Minibinder variants against Xylella fastidiosa ribonuclease P protein

The site on the protein component of Xylella fastidiosa ribonuclease P sets exposed aromatic and aliphatic side chains among many arginines and lysines. A binder has to cover a greasy surface while accommodating the charged groups around it.

Target sequence: MNSCKRFPRSARICLPSEYYVAFEQGRRYSSVLLRLHHLPTSGPVRLGLVVSRRVDIRAVNRNRIKRALREVMRQIAYKLVPGDYVVVVRQTAKDVSNAELSVALLSLLRRIGALPLASIDNAMLPFFERNCSRK

Starting 90-residue minibinder: LLRLFRRLIRILKKHDDFEIFVKISFYFVKTYKKAGPSKKNKKIARRMKKVMRSFAANYGLDDGEFDVDIFDFDDDDVSGFNADGILDLA

Predicted complex (target, then binder):
């Protein structure tokens, strides 16, 4: 059982100042579902996921959205431009499927210049198969 | 510091926005470190820490994803950051 694909604690943004710098100095792009901030750094890829109670008061659904987006980032982190990524989920994402969330995030990552275009299709296939699995 | 705390709470309640929340959090910590850890200031910081934890939870962030315990450490990790314009949101 390999656990090397987990998103480690050192890959999570945890300080208020780190969020602040990403917002003030990073690039930002928005879609109907998500807002993405990226601050390029010489360090590792790190992730901050913001899913407000305004998206859905039900914690189970907020956690579903977080898991779907975290899984996208975990699968493609090795291809991403290094730096801090903050993903702010918009209220329109409430009832959106895991597959649609994944496509939206990958689209924003491509638009912000964080993901090489030539490899995006290969990154999508494993996510579709995994995200469609139910337990 | 108390007047600042009360003003920042008003802004947080008026503007339900994570980016504003982050800026307020950073500004308070910077101002607290500049003002120094008197008994009164430590009490205010504990109150602000509770507020920050409550708001972070509403944004889906646990303690490992938004660390509000930075008031308990003597470090300078917030030095050099620019917080200009935060109070204009009031």

Nothing here is measured: all structures and effects on binding are computed predictions. Each mutant is made from, and compared with, the best design so far, called the template.

D16Y replaces the binder's loop residue Asp16, which lies against target Arg54 and holds it through a salt bridge and a backbone hydrogen bond. With the template as the baseline, the swap sharply lowers predicted affinity. Tyr16 cannot be placed reliably, so its contacts are unknown. Losing the charge pair is a plausible cause.

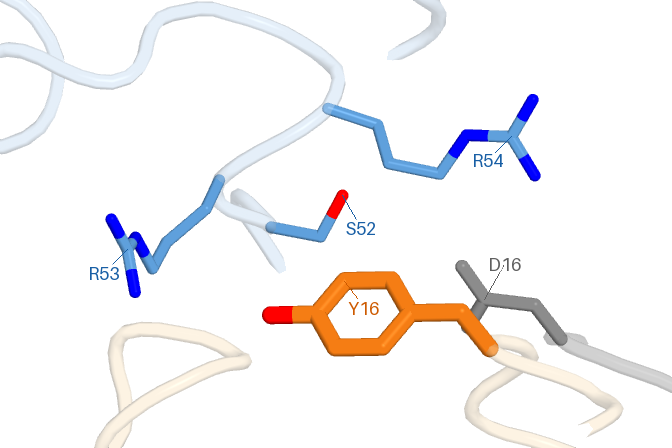
D16Y near target Ser52, Arg53 and Arg54, with the old side chain gray, the new one orange and target residues blue. Here and below, any dashes link polar atoms that lie close in one sampled model; some don't hold up in repeat predictions, and the text doesn't count them.

F26L changes Phe26 in the binder's second helix, where the ring rests on target Ser17 and Tyr20. Predicted affinity for the target: greatly improved. Leu26 keeps both partners and also reaches target Pro16, which suggests that a compact, branched side chain fits this target helix better than a flat ring. The mutant becomes the template.

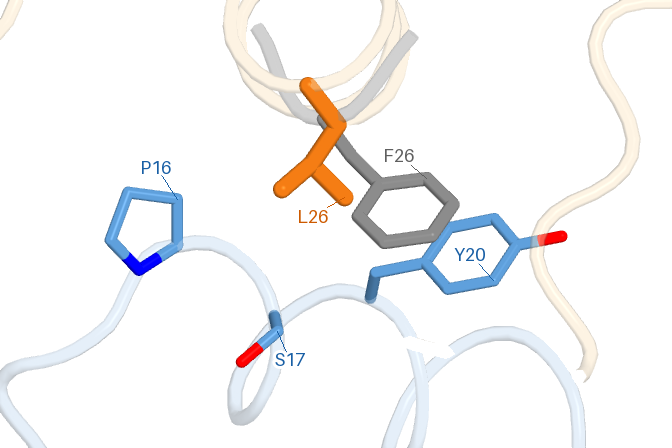
F26L beside target Pro16, Ser17 and Tyr20.

F18L/G64E alters second-helix Phe18, which contacts target Tyr19, Phe23 and Val50, and loop Gly64, which only grazes the target around Arg12. Here is what the pair is predicted to do: it lowers affinity severely. Glu64 makes a salt bridge with target Arg12, but Leu18 misses Tyr19, and binder Glu19 loses its bridge to target Arg28. Poorer filling of the hydrophobic patch may outweigh the new charge pair, though neither swap is tested alone.

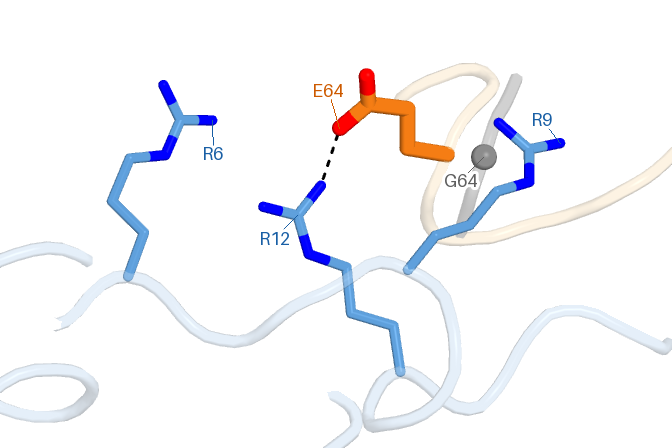
G64E with target Arg6, Arg9 and Arg12.

E65Q/F81E changes two binder loop residues. Glu65 pairs with target Arg12, Lys66 and Arg70 and has a backbone hydrogen bond to Tyr19, while Phe81 leans on target Tyr20. In the predictions, the combination seems to hurt binding. Gln65 retains only the hydrogen bond, and Glu81 finds no lasting partner. The cost could come from the lost salt bridges, the lost aromatic packing or both.

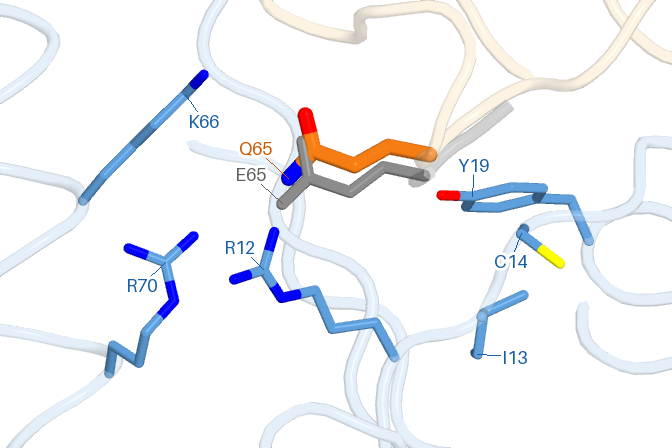
E65Q among target Arg12, Tyr19, Lys66 and Arg70.

K23L/G80M replaces second-helix Lys23, which lies along target Tyr20 and pairs with Glu24, and loop Gly80, whose backbone hydrogen-bonds to the same tyrosine. The computed binding outlook is negative. Leu23 still touches Tyr20 but cannot form the salt bridge, and Met80 merely brushes the ring. Each swap gives up a polar interaction, apparently without enough new packing to compensate.

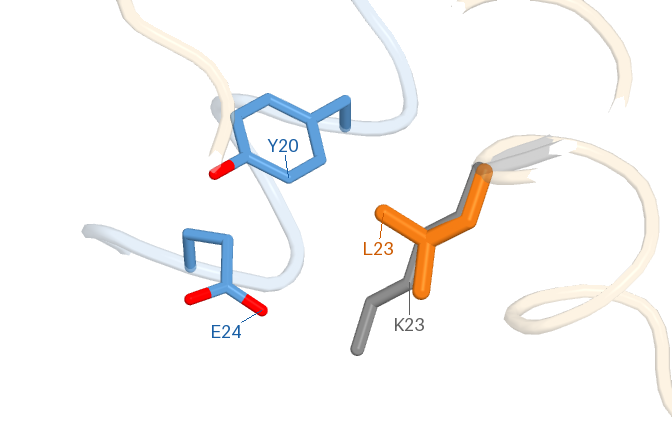
K23L next to target Tyr20 and Glu24.

F55K/E65D changes third-helix Phe55, which has no persistent target contact, and shortens Glu65, the partner of target Arg12, Lys66 and Arg70. Relative to the template, predicted affinity stays near baseline. Lys55 also stays off the target, while Asp65 keeps the Arg12 bridge and the Tyr19 hydrogen bond but loses Lys66 and Arg70. Those lost bridges may be dispensable here. The template is unchanged.

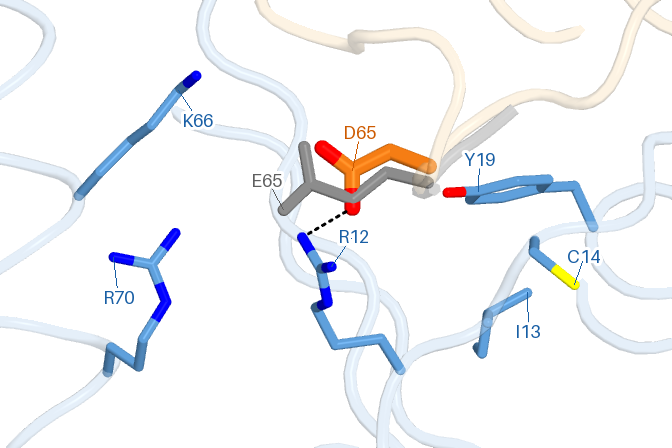
E65D among target Arg12, Tyr19, Lys66 and Arg70.

V22F enlarges second-helix Val22, which sits against target Tyr19 and Tyr20. Modelled affinity for the target: much worse. Phe22 touches target Pro16, Tyr19 and Phe23 but leaves Tyr20, and binder Phe18 loses its contact with Tyr19. The ring probably crowds a space suited to a small side chain and disturbs the neighboring packing.

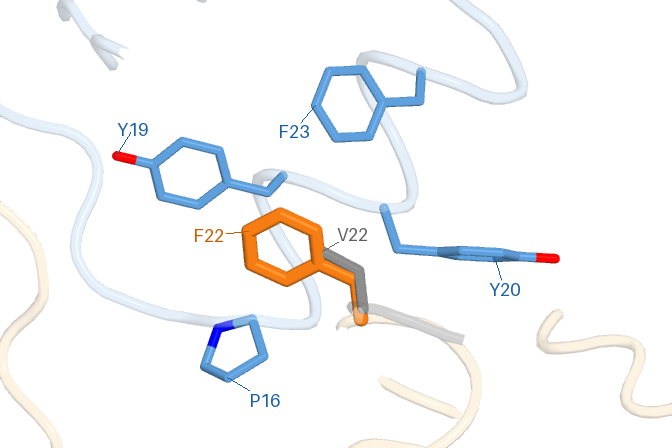
V22F with target Pro16, Tyr19, Tyr20 and Phe23.

L26Y puts a ring in place of binder Leu26, which contacts target Pro16, Ser17 and Tyr20. What this does to the binder is lower its predicted affinity. Tyr26 keeps only Ser17. Both aromatic residues tried here miss Pro16 and rank below leucine, so shape seems to matter more than bulk.

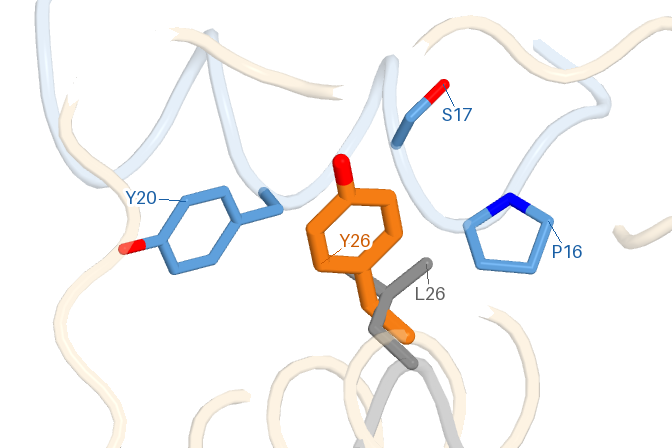
L26Y beside target Pro16, Ser17 and Tyr20.

N58E/E65D changes third-helix Asn58, which touches target Arg53 and bonds to it backbone to backbone, and again shortens Glu65 beside target Arg12, Lys66 and Arg70. The pair seems to matter little for computed binding. Glu58 adds a salt bridge to Arg53, and Asp65 again bridges only to Arg12. Either both effects are small or they cancel, and neither swap is carried forward.

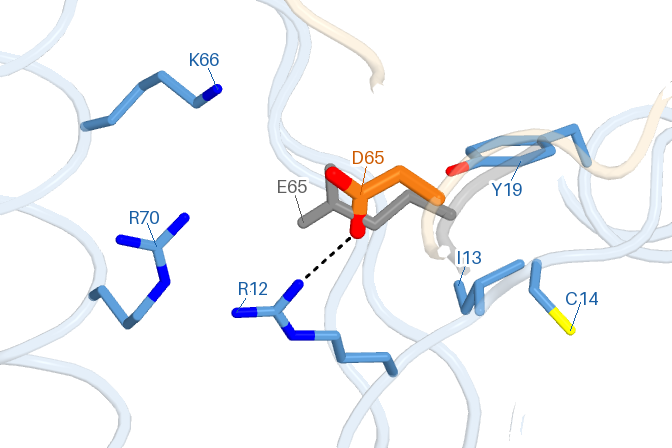
E65D, here paired with N58E, near target Arg12, Tyr19, Lys66 and Arg70.

N58Y/D67L replaces that same Asn58, next to target Arg53, and loop Asp67, which touches target Leu15 and shares a main-chain hydrogen bond with Cys14. The predicted binding outlook is positive. Both positions keep those contacts, and Tyr58 adds target Ser52, although binder Glu65 lets go of target Lys66. The broader ring may help, as may placing a nonpolar side chain beside Leu15, but the credit cannot be divided. This mutant becomes the template.

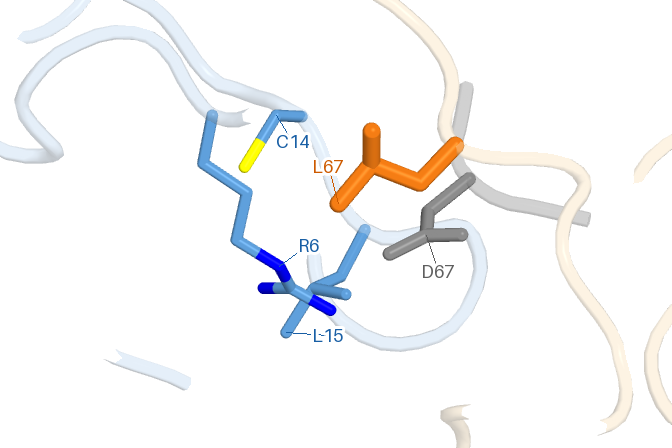
D67L with target Arg6, Cys14 and Leu15.

Y59F/L67D removes the hydroxyl from third-helix Tyr59, which rests on target Val50 and Ser52 and bonds to the Val51 backbone. It also returns Leu67, beside target Leu15, to aspartate. Against the template, the pair lowers expected affinity. Phe59 preserves the tyrosine's contacts, whereas Asp67 keeps the bond to target Cys14 but loses Leu15. This points toward position 67 without excluding a role for the hydroxyl.

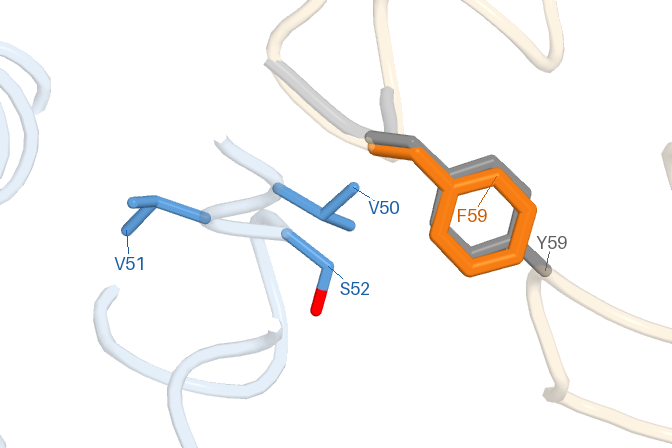
Y59F against target Val50, Val51 and Ser52.

Y58Q/E65D changes binder Tyr58, which covers target Ser52 and Arg53, and Glu65, now paired with target Arg12 and Arg70. Computed affinity for the target: worsened. Gln58 loses Ser52 and Asp65 loses Arg70. Since the earlier mutants containing E65D are roughly neutral, the missing ring is the likelier cause, though that swap is not isolated.

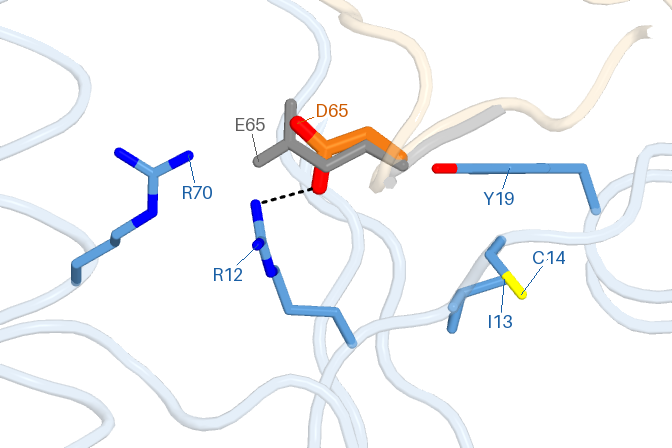
E65D, here paired with Y58Q, near target Arg12, Tyr19 and Arg70.

R7K/A57E changes Arg7 in the binder's first helix and Ala57 in its third, neither of which stays in contact with the target. Here is the modelled effect: the pair raises affinity. Lys7 remains off the interface and Glu57 only skims target Arg53, while binder Asp74 and Asp77 gain salt bridges to target Lys5. Extra negative charge may suit this basic surface, but the swapped residues' own contacts do not explain the gain. Both swaps enter the template.

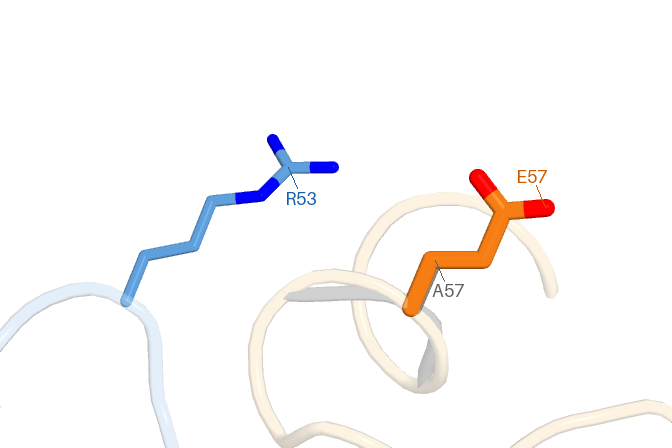
A57E near target Arg53.

D74E/D77Y replaces the binder's loop aspartates that pair with target Lys5. The combination seems to hurt predicted binding. Glu74 has no settled partner, while Tyr77 lies against target Leu15, Pro16 and Ser17 and hydrogen-bonds to the Ser17 backbone. Binder Val22 and Phe73 lose touch with Pro16 as Ile70 gains it. The new contacts apparently fail to repay the lost salt bridges and rearranged packing.

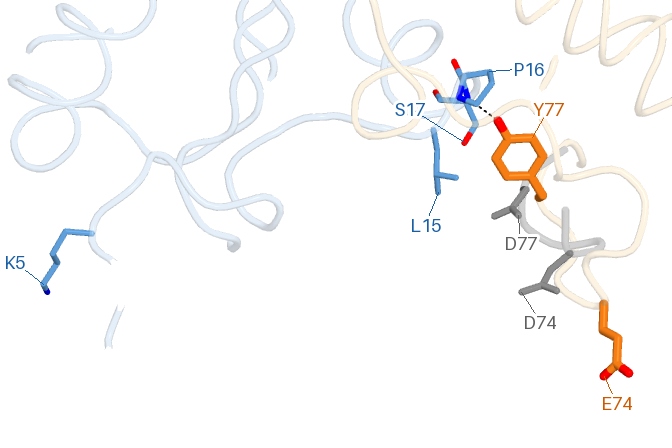
D74E and D77Y with target Lys5, Leu15, Pro16 and Ser17.

The best design of the series carries R7K/F26L/A57E/N58Y/D67L. Its predicted binding ranks far above that of the start, and its interface is modelled with confidence.

Final sequence: LLRLFRKLIRILKKHDDFEIFVKISLYFVKTYKKAGPSKKNKKIARRMKKVMRSFAEYYGLDDGEFLVDIFDFDDDDVSGFNADGILDLA

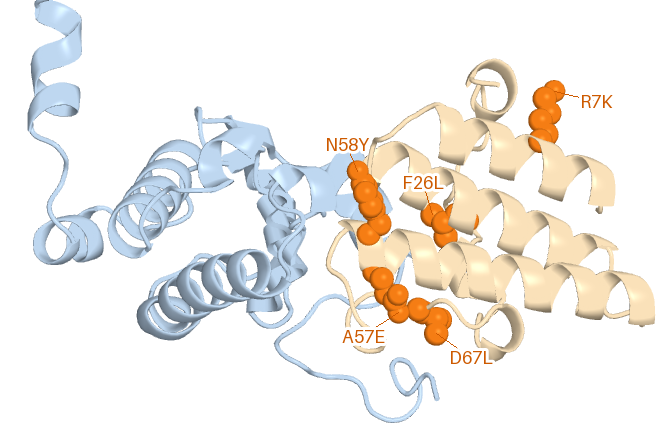
The final complex, with the target pale blue, the binder pale orange and side chains that differ from the start as orange spheres.

The predictions favor a binder whose second helix closely fits the patch formed by target Pro16, Tyr19, Tyr20 and Phe23, with aromatic Phe18, small Val22 and branched Leu26. The evidence is cleanest at positions 22 and 26, where single swaps show aromatic rings to be disfavored. Binder Tyr58 and Tyr59 combine ring packing with backbone bonds along target Val50 to Arg53, and nonpolar Leu67 appears to suit target Leu15, although these preferences, like that for Phe18, rest on paired swaps.

Around that core, the predictions favor complementary charges: binder Asp16 for target Arg54, an acid of either length at position 65 for target Arg12, Asp74 and Asp77 for target Lys5, and Lys23 for target Glu24. They argue against trading these pairs for extra hydrophobic bulk, shrinking Phe18, or putting a charge where binder Phe81 meets target Tyr20.